Mutating a minibinder against a Streptomyces TIGR02391 family protein

Target sequence: MAGEDMARNEVHRGLGILADMDEWAARLVPDAPTLPADQFHPWVWEPAAPLWGAEARQDAVLAAARTVNRRLQQKLGRHDIGETDLCMQAFDMKEPVAGKPRLRFDGDRNTPTWRARQEGAKYLAAGAFLALRNVAAHEDEVTWTEQEALEHLATLSVLARWIEQCTVERAT

Starting binder: SLADIFTRSELKEIIEYAEREIAALRRRLAAQGLFSSEALERALVKWNVIRYKTRRALREVEEAERQ

All structures, and all verdicts on whether a mutation helps, harms or preserves binding, are computed rather than measured.

1. Binder Y52, on helix 2, rests against target A54 and E55. What does Y52F do? Prediction: Affinity is essentially unchanged, and the starting design remains the template for further mutations. Phenylalanine keeps both contacts, suggesting that the hydroxyl adds little.

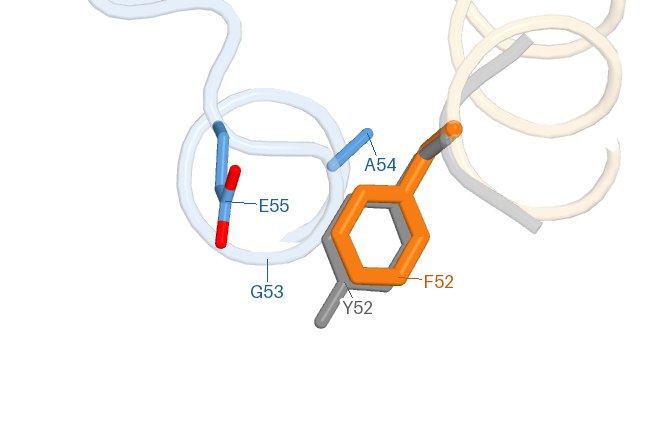
Y52F beside target G53, A54 and E55, with the old side chain gray, the new one orange and target residues blue. These views use one predicted model apiece and draw its polar contacts as dashes; the description keeps to bonds found in a majority of the models.

2. Binder R26, on helix 1, forms salt bridges with target D59 and E141. Binder N48, on helix 2, hydrogen-bonds to the same D59 and touches target L51 and A56. How does R26N/N48Q fare? Prediction: It scores far below the template and is dropped. No reliable bound pose emerges. Losing the positive charge or lengthening the amide side chain could each disrupt the pairing with D59.

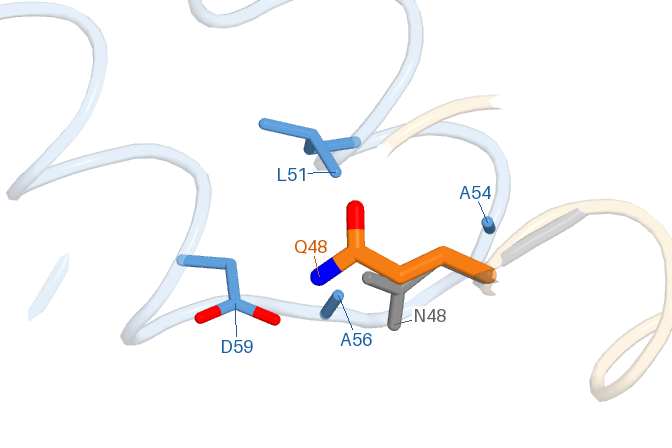
N48Q overlaid on the template's pose, near target L51, A54, A56 and D59.

3. On helix 2, binder L44 lies against target D59, and binder Y52 against target A54 and E55. What follows from L44F/Y52F? Prediction: The modelled interaction gets weaker, so the template stays. F44 adds contact with target L51, but the binder shifts: its R26 trades target E141 for E139, and its L34 leaves target D80 and I81. Since Y52F alone is neutral, the bulkier F44 is the likely cause.

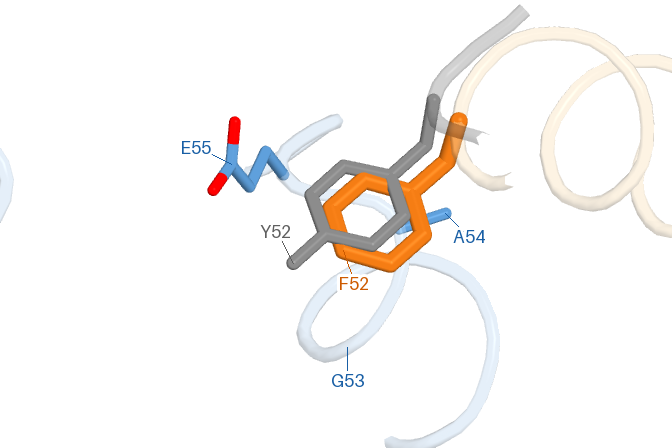
Y52F in the double variant, with target G53, A54 and E55.

4. In the binder's loop, L34 touches target D80, I81 and G82, while R42 on its second helix has no lasting target contact. What is the effect of L34Y/R42A? Prediction: The variant outperforms the template in silico and replaces it. Y34 lies along target I81, G82 and E83, and the backbones of binder Y34 and G33 hydrogen-bond to target Q73 and R133, respectively. A42 stays out of contact. A better-seated loop may explain the gain, though neither mutation is tested alone.

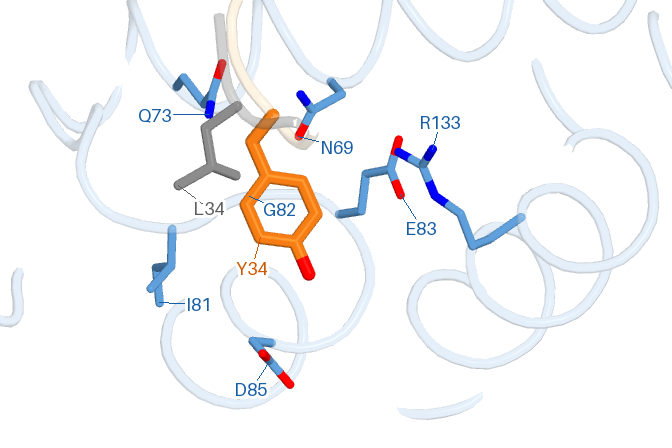
L34Y among target Q73, I81, G82, E83 and R133.

5. Binder F35, in the loop, grazes target H79, and binder A39, on helix 2, has no steady partner on the target. Does F35Q/A39E matter? Prediction: It scores level with the template and is not kept. Neither new residue holds a target contact, so both positions seem peripheral in this template.

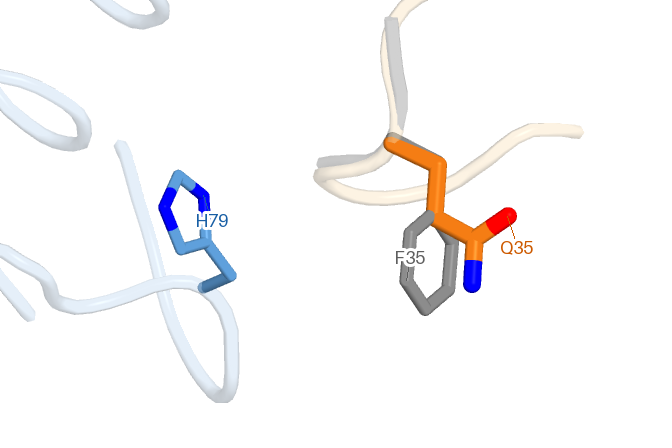
F35Q near target H79.

6. Binder V49, on helix 2, just reaches target A54. What happens with V49K? Prediction: Computed affinity rises, and K49 joins the template. Lysine only brushes target P50 and A54, so the contacts do not explain the gain.

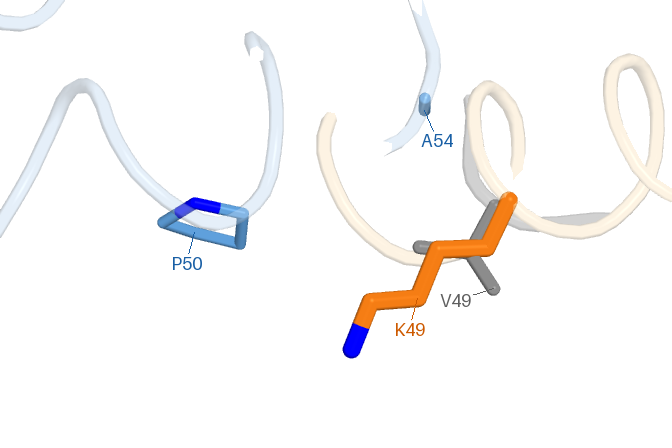
V49K beside target P50 and A54.

7. Binder S36, in the loop, lightly touches target R70. How does S36A compare? Prediction: The effect is neutral, and serine stays. Alanine skims target R66 and R70. Binder F35 gains contact with target D80 and binder E41 a salt bridge to target R70, but binder L29 leaves target R66, so the changes may offset each other.

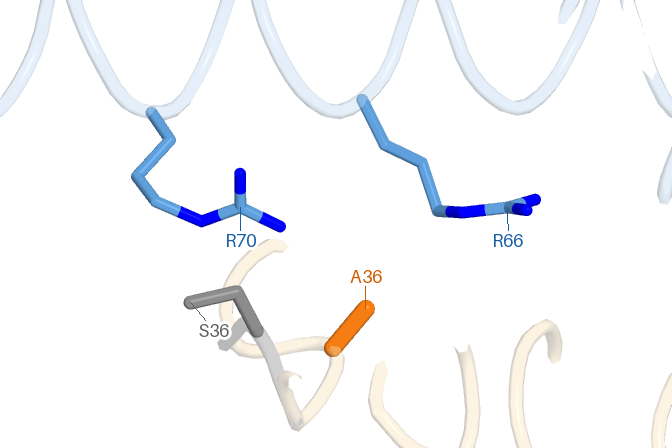
S36A near target R66 and R70.

8. Binder Y34 covers target I81, G82 and E83 and, in this template, hydrogen-bonds to target R133. What does Y34K bring? Prediction: The variant underperforms in silico and is set aside. Lysine finds no stable contact despite the acidic residues nearby, which suggests that this patch rewards packing more than a flexible positive charge.

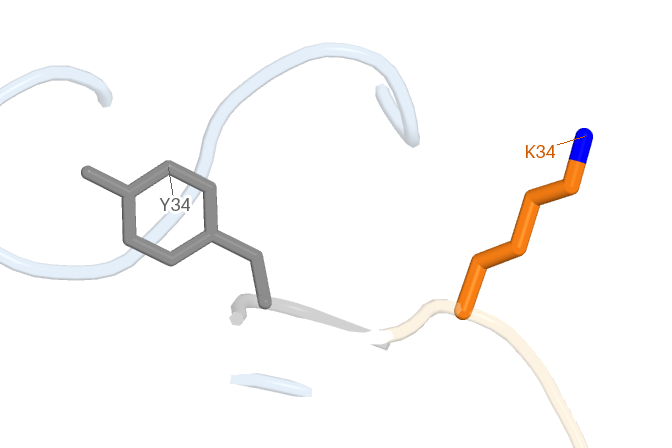
Y34K with the old binder overlaid on the new pose, and no target residue close enough to draw.

9. Binder I22, on helix 1, makes marginal contact with target D59. What comes of I22D? Prediction: Modelled affinity falls sharply, and isoleucine stays. The variant cannot be placed confidently on the target. Aspartate may repel D59, or losing a hydrophobic side chain may loosen the binder's own fold.

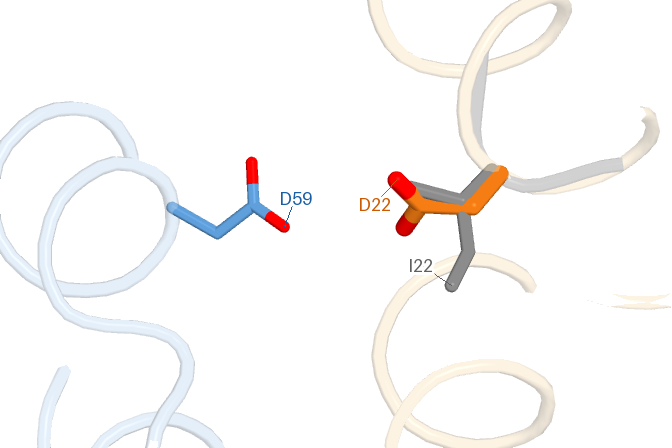
I22D overlaid on the template's pose, near target D59.

10. On the binder's first helix, L25 has no persistent target contact, while L29 leans on target R66. How does L25I/L29F perform? Prediction: The effect is strongly negative, and both leucines are retained. No convincing complex forms in the model. Branching near the backbone at 25 could disturb helix packing, or a ring at 29 could crowd R66.

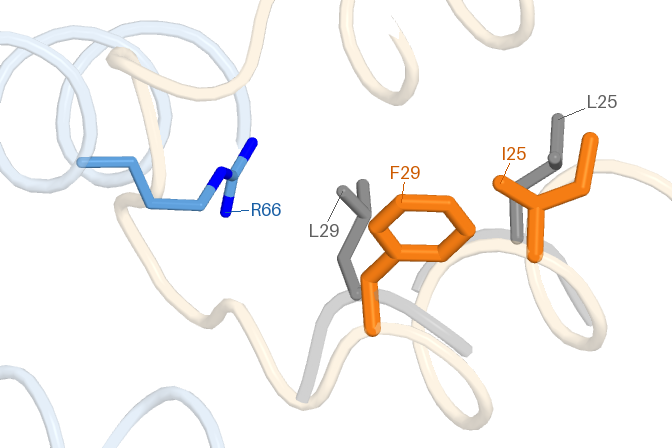
L25I/L29F overlaid on the template's pose, beside target R66.

11. Binder S36 grazes target R70, and binder E41, on helix 2, sits against target R66 in a salt bridge. What does S36A/E41D do? Prediction: The modelled interaction gets stronger, and both mutations enter the template. D41 pairs with both arginines, while the backbones of binder A36 and S37 hydrogen-bond to R70. Binder Y34 and F35 also gain contact with target D85 and D80, respectively. Because S36A alone is neutral, E41D probably drives the gain, perhaps aided by A36. The shorter acid may draw the loop closer to the target.

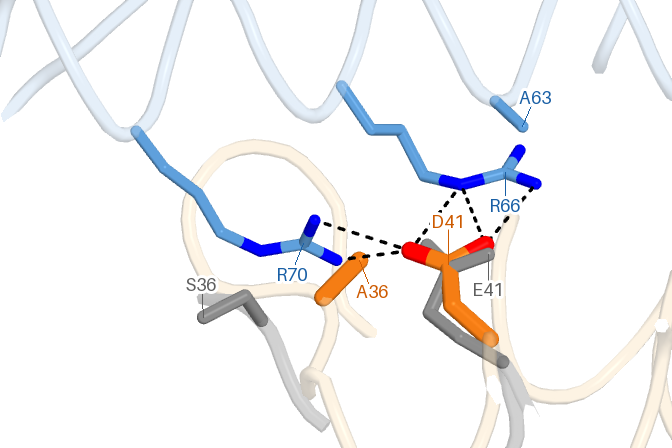
S36A/E41D with target A63, R66 and R70.

12. Binder F35 now rests on target D80 and I81. Where does F35K land? Prediction: It scores about even with the template, which keeps F35. Lysine only brushes target H79. Binder Y34 picks up contacts with target D80 as several loop hydrogen bonds disappear, so the loop may be rearranging to compensate.

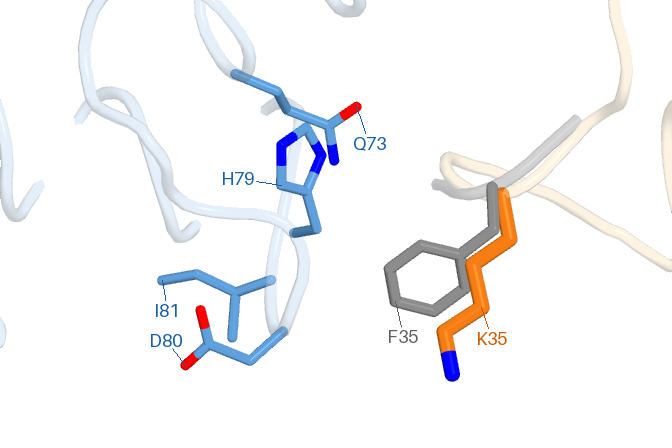
F35K near target Q73, H79, D80 and I81.

13. Binder D41 bridges target R66 and R70, and binder Y52 contacts target A54 and E55. What is the result of D41Y/Y52P? Prediction: Computed affinity falls steeply, and the variant is discarded. Y41 lies against target A63 and R66 without salt bridges, although binder E38 takes over pairing with the arginines. P52 scarcely reaches target E55. Both the lost charge and a proline within a helix are plausible causes.

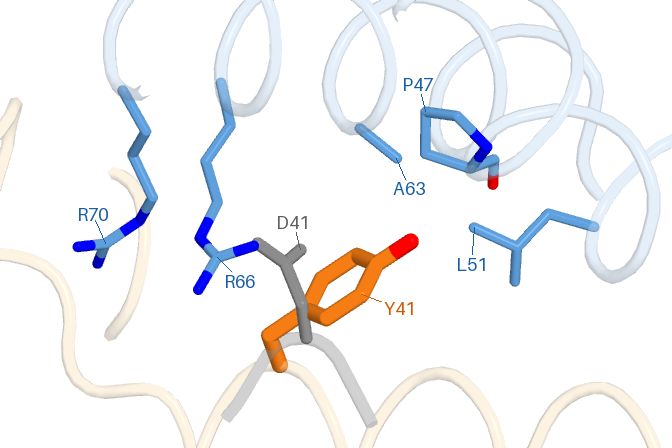
D41Y among target P47, L51, A63, R66 and R70.

14. Binder Y34 spans target I81, G82, E83 and D85, hydrogen-bonding to D85 and, through its backbone, to target N69 and Q73. How does Y34I fare? Prediction: Modelled affinity holds steady, and tyrosine stays. Isoleucine keeps the Q73 bond and the packing from I81 to E83, so the aromatic ring and the D85 bond appear dispensable.

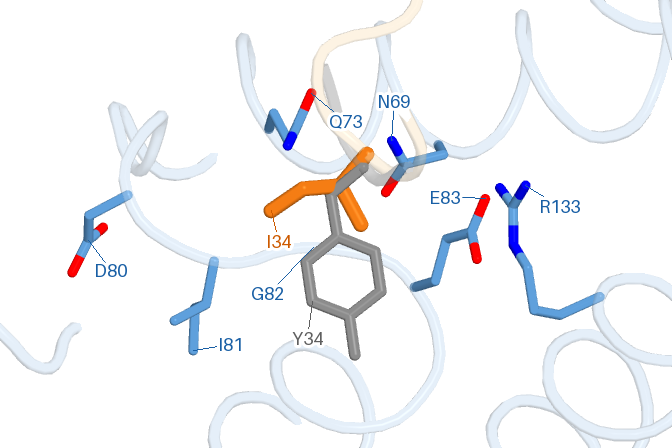
Y34I among target N69, Q73, I81, G82 and E83.

15. Binder L29 lies against target R66. What does L29E change? Prediction: The variant badly underperforms in silico and is not kept. Although glutamate could in principle pair with arginine, no dependable pose results. Leucine's nonpolar packing, against R66 or within the binder, probably matters more than an opposite charge.

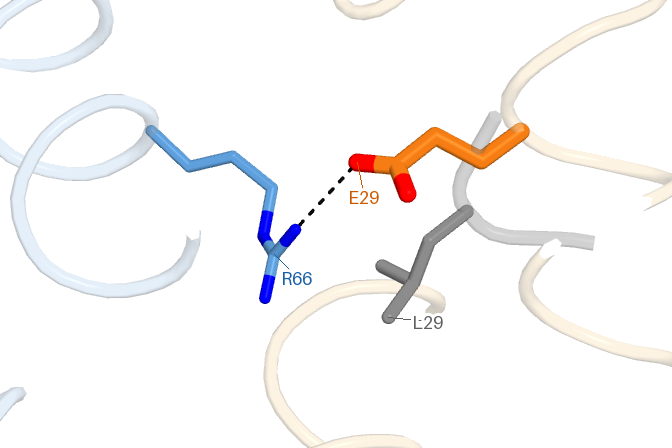
L29E beside target R66.

16. With binder L29 still against target R66, what about L29K? Prediction: The modelled interaction gets much weaker, and leucine stays. Again the pose is uncertain. Lysine may repel R66, but since both charges fail, the loss of leucine's hydrophobic fit is the simpler explanation.

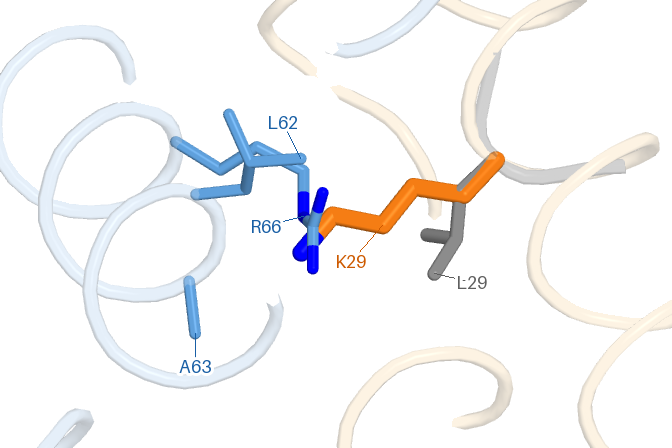
L29K overlaid on the template's pose, near target L62, A63 and R66.

17. Binder Y34 still contacts target I81, G82, E83 and D85, with backbone hydrogen bonds to target N69 and Q73. What follows from Y34P? Prediction: The variant scores above the template and takes its place. Proline keeps both backbone bonds and touches G82 and E83, while binder G33 loses its bond to target R133. Contacts alone do not explain the gain, but proline may stiffen the loop in a shape that suits the target.

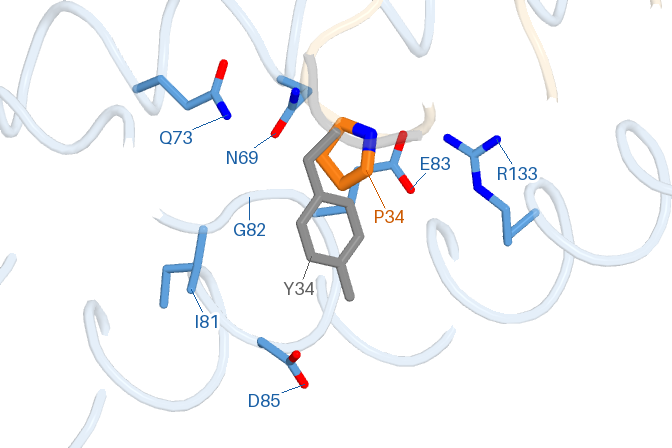
Y34P among target N69, Q73, G82, E83 and R133.

The best design carries L34P/S36A/E41D/R42A/V49K. Its predicted affinity is far above that of the starting binder, and its interface is modelled with confidence.

Final binder: SLADIFTRSELKEIIEYAEREIAALRRRLAAQGPFASEALDAALVKWNKIRYKTRRALREVEEAERQ

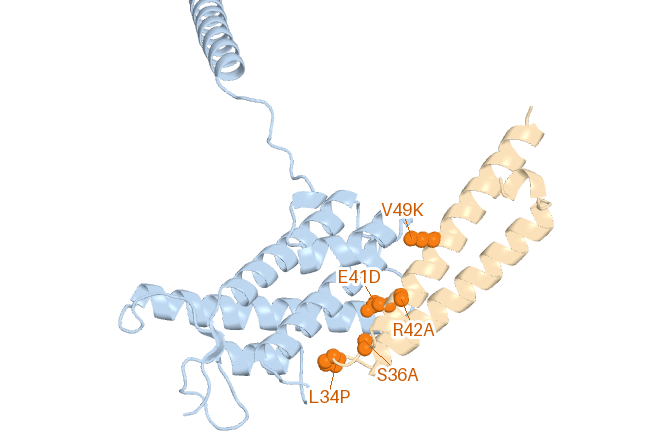
The final complex, with the target pale blue, the binder pale orange and side chains that differ from the start as orange spheres.

Against this target, the predictions favor polar partners for two charged sites. Target D59 is met by binder R26, which also reaches target E141, and by the short amide of binder N48, though these two are only tested together. Target R66 and R70 suit a short acid at binder position 41, supported by backbone hydrogen bonds from binder A36 and S37.

Around these sites, the models favor close packing by the binder: leucine at 29 and 44, V45 against target P50 and L51, and an aromatic ring at 52. Binder position 34 calls for an uncharged residue that lies on target G82 and E83 and offers its backbone to target Q73, with proline the best of those tried. Lysine at binder position 49 helps for unclear reasons, and position 35 tolerates change.

The binder mutations that the predictions disfavor are aspartate at 22, either charge at 29, lysine at 34 and, probably, extra bulk at 44, along with the pairs R26N/N48Q, L25I/L29F and D41Y/Y52P.